# Reshaping a nanobody against a bacterial PRD domain

The target was a PRD domain-containing protein from Peribacillus simplex.

Target sequence: MKAMLELNHKEVKQIILKSDDEEKCREILNRLQLFITENEMQPTDVQWLSLVSHVSAMVDRSVNGEVIQGFHASLFSEVSHASIEMAEKVCGWITRLHEDEKYLLSIHFENIKNNKQ

Starting nanobody: QVQLQESGGGLVQAGGSLRLSCAASGRTEGILSMGWFRKAPGKEREFVAAINWRSGRTYYADSVKGRFAFSRDNAKNTVYLQMNSLKPEDTAVYYCVALARSYDPYNGEPVELYWGQGTQVTVSS

Predicted starting complex, target first:
């Protein structure tokens, strides 16, 4: 069941190939895969692809110098501290991101966290 | 799934007031926060106000602080934005937004942003 987390999976490879900087995207996604494993997270296949797609877009923004429109942190005040903290760590791997990127990314980690019901 | 319906927009003279409403329907028990953003032609969308669902705490952009008041009707899953002392620069399409958990049988209770369709506010000088 961990085959989807491998970057060789067809769906993940397509995301990498469509990125603006394949080498940088692969480097970051390799780090993300290890981060997921080290933190004992168990995303579904859909959640993993959504997370990979989102992080690939973050790398593209960094490479292209594009910056998202800001959101107000108060919208995310009830997203768990743990999810925001994980997102902040991942955002720290990528330069020139808007400070609010961690809030958008935190939704992905919050979704994965809620799998354990 | 949360659906949002805005109302209360319209044309008003500078110095006047309007009250916007945003009614949430669907799986509203999962709402974590709600907010208002606005988009004026040729400008980027900007934050206006937010309310935290659990605490009831409200937050405002500096440009509207003291003039706008965000409130909630717990019984109706409806939030209001009272806009006083309106200025021509407040002219925009105003969007309601909700951050909410929703049920997904494949992914548990994902947290997502839901947007309304927008309501036009026009402030004439």
């Amino acid at each position: 069941m961990k085959a989807m987390l491998e970057l060789n999976h067809k769906e993940v490879k397509q995301i990498i190939l469509k990125s603006d900087d394949e080498e940088k995207c692969r480097e970051i996604l390799n780090r993300l895969q290890l981060f997921i494993t080290e933190n004992e997270m168990q995303p579904t296949d859909v959640q993993w692809l959504s997370l990979v797609s989102h992080v690939s877009a973050m790398v593209d923004r960094s490479v292209n110098g594009e910056v998202i429109q800001g959101f107000h942190a108060s919208l995310f005040s009830e997203v768990s501290h743990a999810s925001i903290e994980m997102a902040e760590k991942v955002c720290g791997w990528i330069t020139r991101l808007h400070e609010d990127e961690k809030y958008l990314l935190s939704i992905h980690f919050e979704n994965i966290k809620n799998n354990k019901q | 799934q949360v659906q949002l319906q805005e109302s209360g927009g319209g044309l008003v003279q500078a110095g006047g007031s309007l009250r916007l409403s945003c009614a949430a329907s669907g799986r509203t028990e999962g709402i974590l926060s709600m907010g208002w953003f606005r988009k004026a032609p040729g400008k980027e969308r900007e934050f206006v106000a937010a309310i935290n669902w659990r605490s009831g705490r409200t937050y405002y952009a500096d440009s509207v602080k003291g003039r706008f008041a965000f409130s909630r009707d717990n019984a109706k899953n409806t939030v209001y934005l009272q806009m006083n002392s309106l200025k021509p620069e407040d002219t925009a399409v105003y969007y309601c937004v909700a951050l909410a958990r929703s049920y997904d049988p494949y992914n548990g209770e994902p947290v997502e942003l839901y947007w309304g369709q927008g309501t036009q506010v026009t402030v004439s000088s």

Structures and binding outcomes here were all computed, and none was measured. Numbering runs sequentially along each chain, without an antibody scheme. Changes are always to the binder, and the residues they contact are the target's.

The starting nanobody sat against target residues 71–78. Its S33, F37 and V97 gathered around L75, framework F47 met H72, and CDR2 reached S74, S77 and E78. CDR3 covered F76 and extended to T44, Q47, I107 and N111. This was the first working design.

## Variant 1: S33L and G35Y

In CDR1, S33 lay against L75 and hydrogen-bonded to its backbone, while G35 grazed the same residue. Predicted binding strength was far lower than for the working design. No reliable pose emerged. Leucine cannot make serine's side-chain hydrogen bond, and tyrosine may have crowded L75.

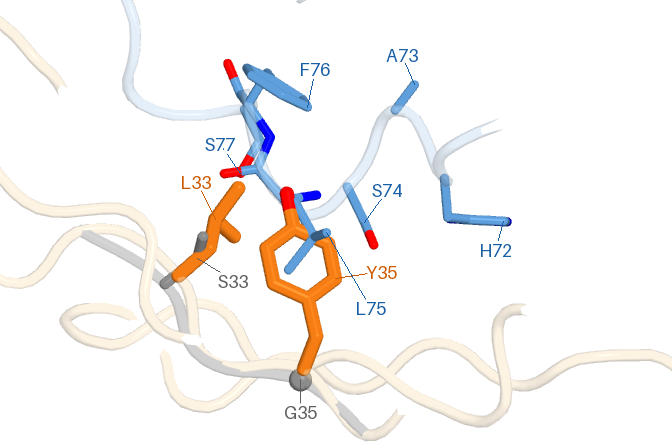
S33L and G35Y on the earlier pose near target S74, L75 and F76, with old side chains gray, new ones orange and target residues blue. Each close-up shows one of several predicted models, with close polar atoms joined by dashes; a bond that most other predictions lack is treated as absent in the text.

## Variant 2: G35R, N52R and V111T

G35 bordered L75, and CDR2's N52 hydrogen-bonded to S77 and touched E78. CDR3's V111 rested on I107, its backbone bonded to N111. The modelled consequence for complex formation was a large loss. The binder found no convincing placement, perhaps because a bulky, charged arginine suited the greasy surroundings of L75 poorly.

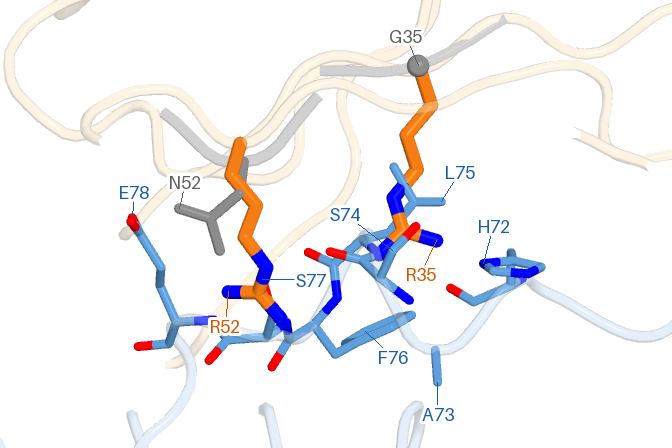
N52R and G35R on the earlier pose near target L75, S77 and E78.

## Variant 3: L32R, N52L and S55K

L32 and S55 brushed E78, while N52 engaged both S77 and E78. The result was a large predicted regression, with no dependable pose. Positive charges near a glutamate might seem attractive, but they evidently did not suffice alongside the removal of N52's polar group.

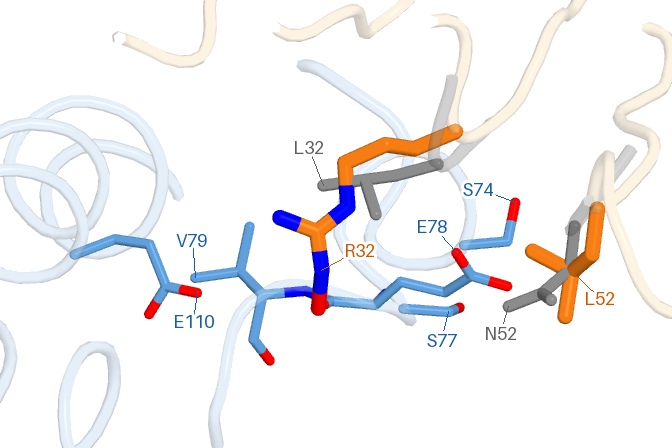
N52L and L32R near target S77, E78 and E110.

## Variant 4: N52Y, E109Y and P110W

N52 held its bond to S77, and CDR3's E109 and P110 skimmed N111. Binding was predicted to be weaker than for the working design. The pose was uncertain, so any crowding by the three aromatic rings remained a guess.

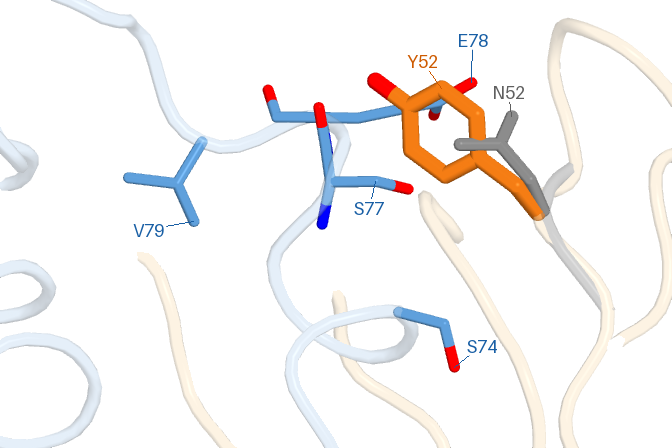
N52Y on the earlier pose beside target S74, S77 and E78.

## Variant 5: L99H and G108N

In CDR3, L99 leaned on F76, while G108 had no lasting contact. Complex formation suffered a large computed loss, and no clear pose formed. Polar histidine may have matched F76 poorly, or the loop may have needed glycine's flexibility.

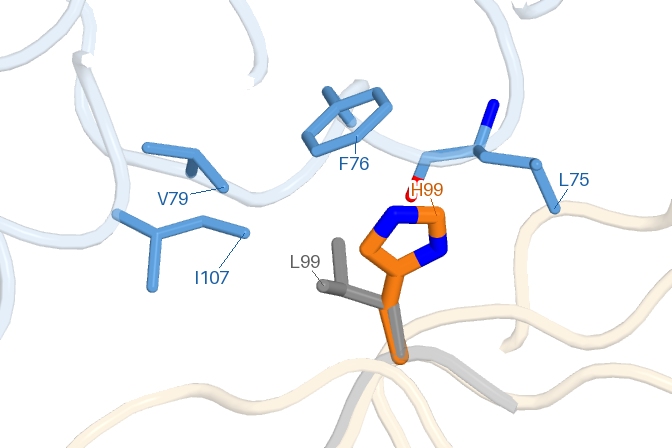
L99H on the earlier pose near target L75, F76 and I107.

## Variant 6: Y106R and E109T

Y106 lightly touched T44, as E109 did N111. Predicted binding was about level with the working design, which was retained. The pose shifted: R106 grazed K18, T109 hydrogen-bonded to S50, and binder S55 replaced R54 in bonding to E78. These rearrangements apparently brought no net benefit.

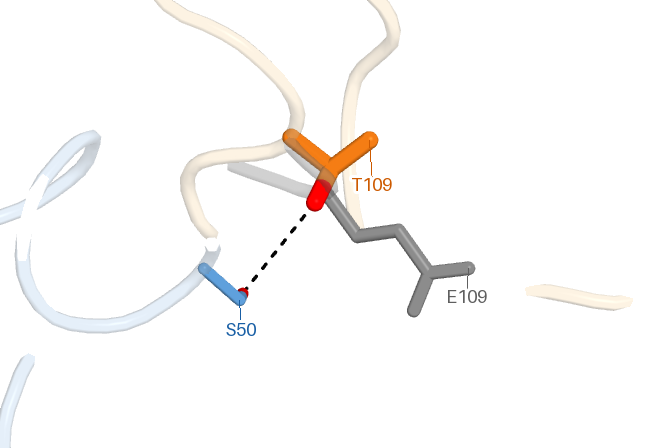
E109T beside target S50, with the old binder laid onto the new pose.

## Variant 7: S33D and V111Y

S33 bonded to the backbone of L75, and V111 sat against I107. The model indicated a regression and gave no trustworthy pose. Aspartate normally cannot donate a hydrogen bond and would bring charge beside L75, while tyrosine may have been too large.

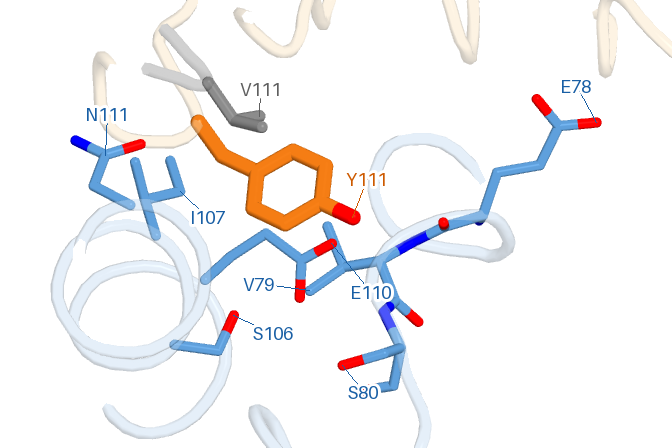
V111Y on the earlier pose near target I107, E110 and N111.

## Variant 8: G35R and V111A

G35 lay at the edge of L75, and V111 covered I107. Expected binding strength fell far below the working design's, without a settled pose. Every variant enlarging G35 had fared badly, suggesting little room there, though each carried other changes too.

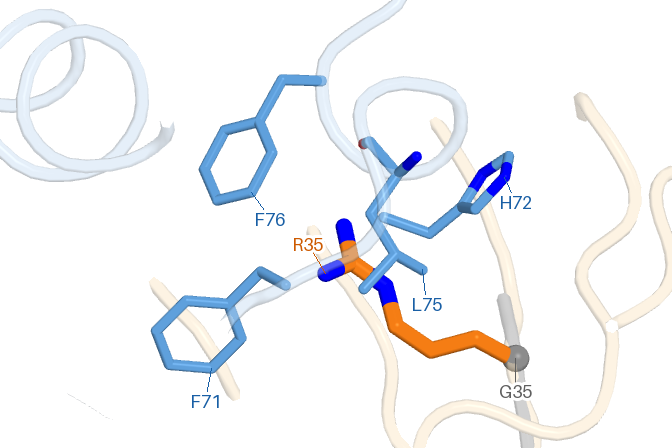
G35R on the earlier pose near target F71, L75 and F76.

## Variant 9: N52M, R101L and P105Q

N52 bonded to S77, R101 grazed N114, and P105 made no persistent contact. The modelled effect on complex formation was a large gain, and this became the working design.

In a shifted pose, M52 spread across L75, S77 and E78, and binder S55 took over from R54 in bonding to E78. L101 brushed I107 and N111, while Q105 stayed clear. Methionine's flexible, unbranched chain may have fitted where leucine and tyrosine had not, although no change was isolated.

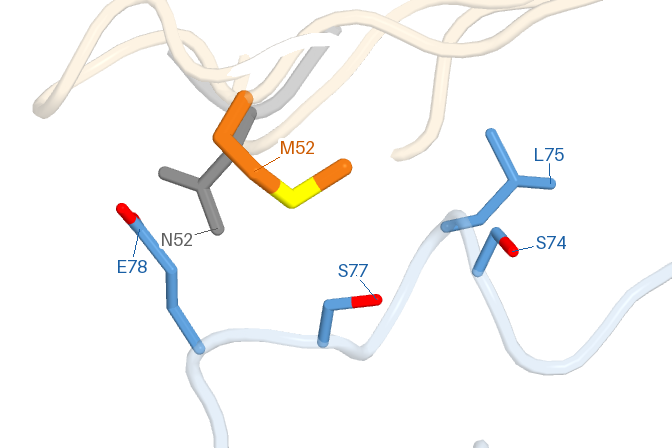
N52M among target S74, L75, S77 and E78, with the old binder laid onto the new pose.

## Variant 10: M34W, A50V and M52Q

M34 just reached L75, A50 rested on S74, and M52 spanned L75, S77 and E78. This was a large predicted step backward. W34 made no regular contact, and V50 touched S74 and L75. Q52 hydrogen-bonded to S77 and the S74 backbone but lost L75. Those bonds may not have repaid the lost nonpolar contact, or tryptophan may have strained the nanobody's core.

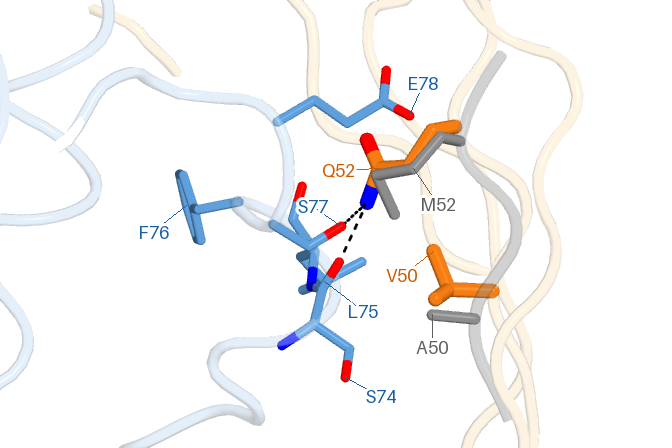
M52Q and A50V near target S74, L75 and S77.

## Variant 11: L32I and S102L

L32 now lay against I107, while S102 had no consistent partner. Predicted binding was stronger, and both changes were carried forward. I32 kept I107, and L102 remained off the target. Elsewhere, binder R45 gained contacts with Q69 and G70, and binder Y103 with Q47. The changed residues' own contacts did not explain the gain.

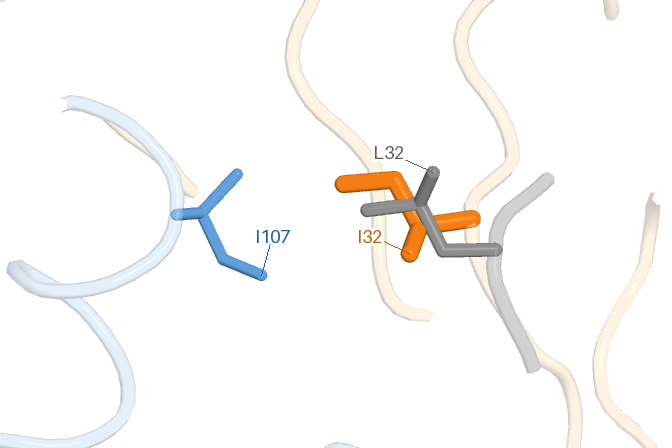
L32I beside target I107.

## Variant 12: Y106F and L113F

In CDR3, Y106 skimmed E11 and L49, and L113 touched F71. Complex formation showed a computed gain, making this the working design.

F106 kept the same faint contacts, but F113 nestled among I68, G70, F71, L75, F76 and L104. Binder L99 gained L75 and W115 gained G70, though R45 lost its new contacts. The larger ring probably filled a hydrophobic pocket that leucine had only reached into.

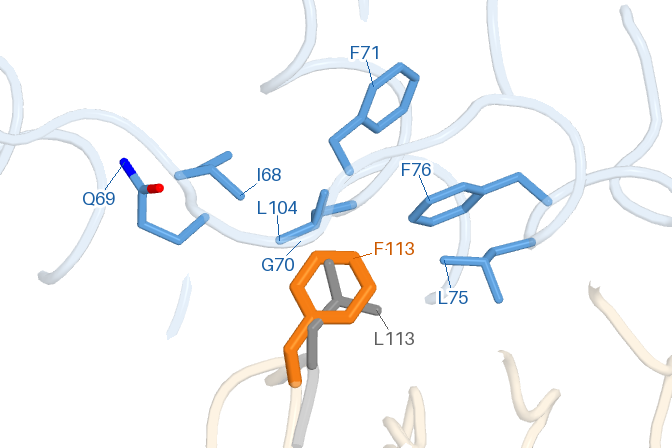
L113F among target I68, F71, L75, F76 and L104.

## Variant 13: M52G and Q105P

M52 covered L75 and E78, while Q105 brushed V46 and L49. The model showed a large regression. G52 retained only a faint touch on E78, and P105 grazed K18. CDR3 lost backbone bonds to S50 and H54. Removing methionine likely uncovered L75, and the restored proline may have altered the loop.

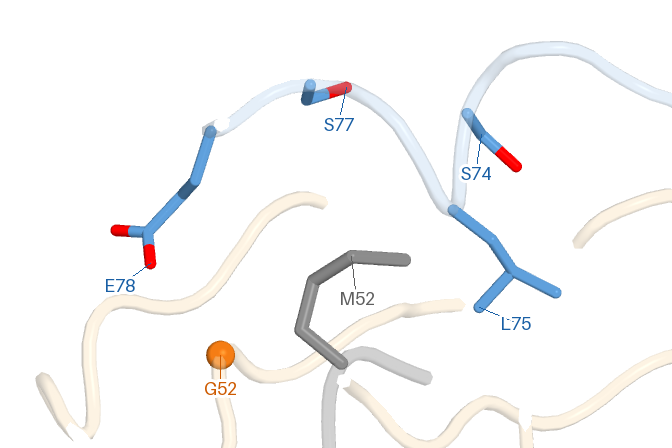
M52G near target L75, S77 and E78.

## Variant 14: S33A, E109L and P110T

S33 bonded to L75, E109's backbone bonded to S50, and P110 rested on H54. Binding was expected to be weaker than for the working design. A33 lost the hydrogen bond and T110 lost H54, while L109 kept the backbone bond and added V46. The two losses plausibly outweighed that addition.

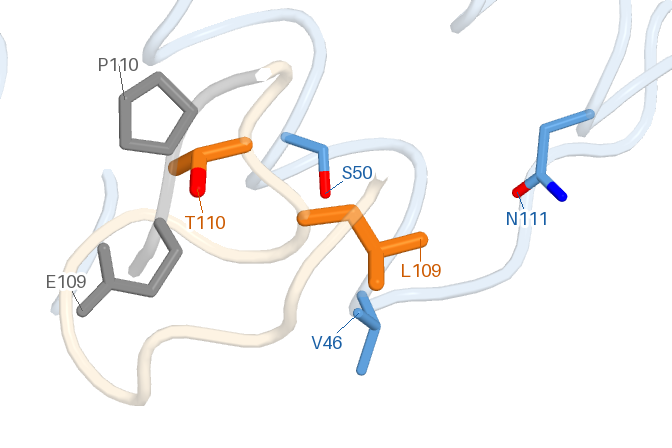
E109L and P110T near target V46, S50 and N111, with the old binder laid onto the new pose.

## Variant 15: I32L and F113L

I32 touched I107, and F113 occupied the pocket around F71 and F76. Restoring both leucines brought a large modelled loss. L32 still met I107, but L113 kept only F71, and binder L99 and W115 lost L75 and G70, respectively. This mirrored variant 12 and pointed to F113, without isolating it.

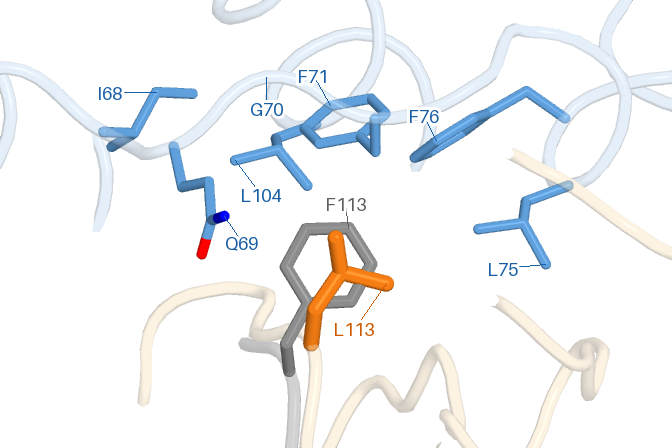
F113L among target I68, F71, L75, F76 and L104.

## Variant 16: L99F and L101G

L99 lay against L75 and F76, and L101 against I107 and H108. The pair was a large predicted setback. F99 kept F76 and reached L104 and I107 but left L75, while G101 lost its contacts. The bigger ring apparently could not compensate for what the two leucines had covered.

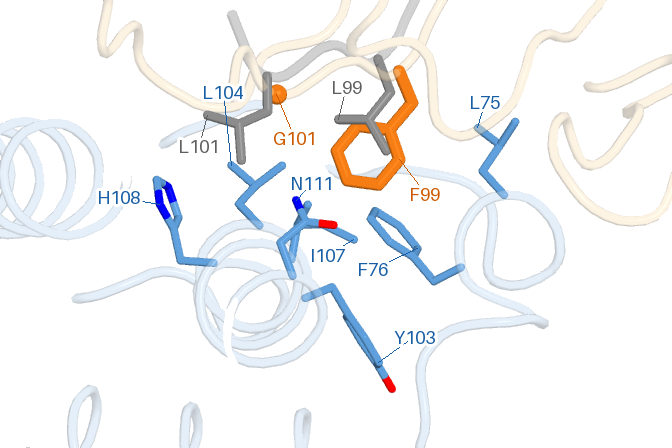
L99F and L101G near target L75, F76, I107 and H108.

## What this target wants

The best design was variant 12, carrying L32I, N52M, R101L, S102L, P105Q, Y106F and L113F. It had a confidently modelled interface and was predicted to bind far better than the start.

Final nanobody: QVQLQESGGGLVQAGGSLRLSCAASGRTEGIISMGWFRKAPGKEREFVAAIMWRSGRTYYADSVKGRFAFSRDNAKNTVYLQMNSLKPEDTAVYYCVALALLYDQFNGEPVEFYWGQGTQVTVSS

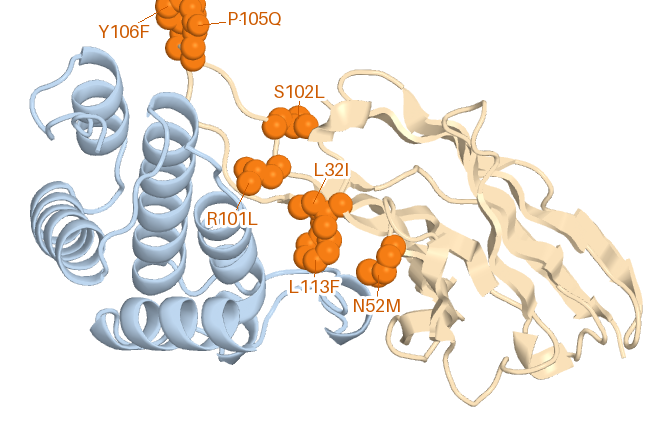
The final complex, with the target pale blue, the binder pale orange and side chains that differ from the start as orange spheres.

The predictions favor nonpolar cover over target L75, F76, L104 and I107. On the binder, that means an aromatic F113 in the pocket, a flexible M52 beside L75, and aliphatic I32, L99, L101 and V111. They also favor keeping S33's hydroxyl for the L75 backbone, S55 for E78, and the CDR3 stretch from G108 to V111, whose backbone bonded to target S50, S53 and H54.

They disfavor bulk at binder position 35, charge close to target L75, and trimming positions 52, 101 or 113. Extra hydrogen bonds alone did not ensure better predicted binding. Because every variant combined changes, each single-position preference remains an inference.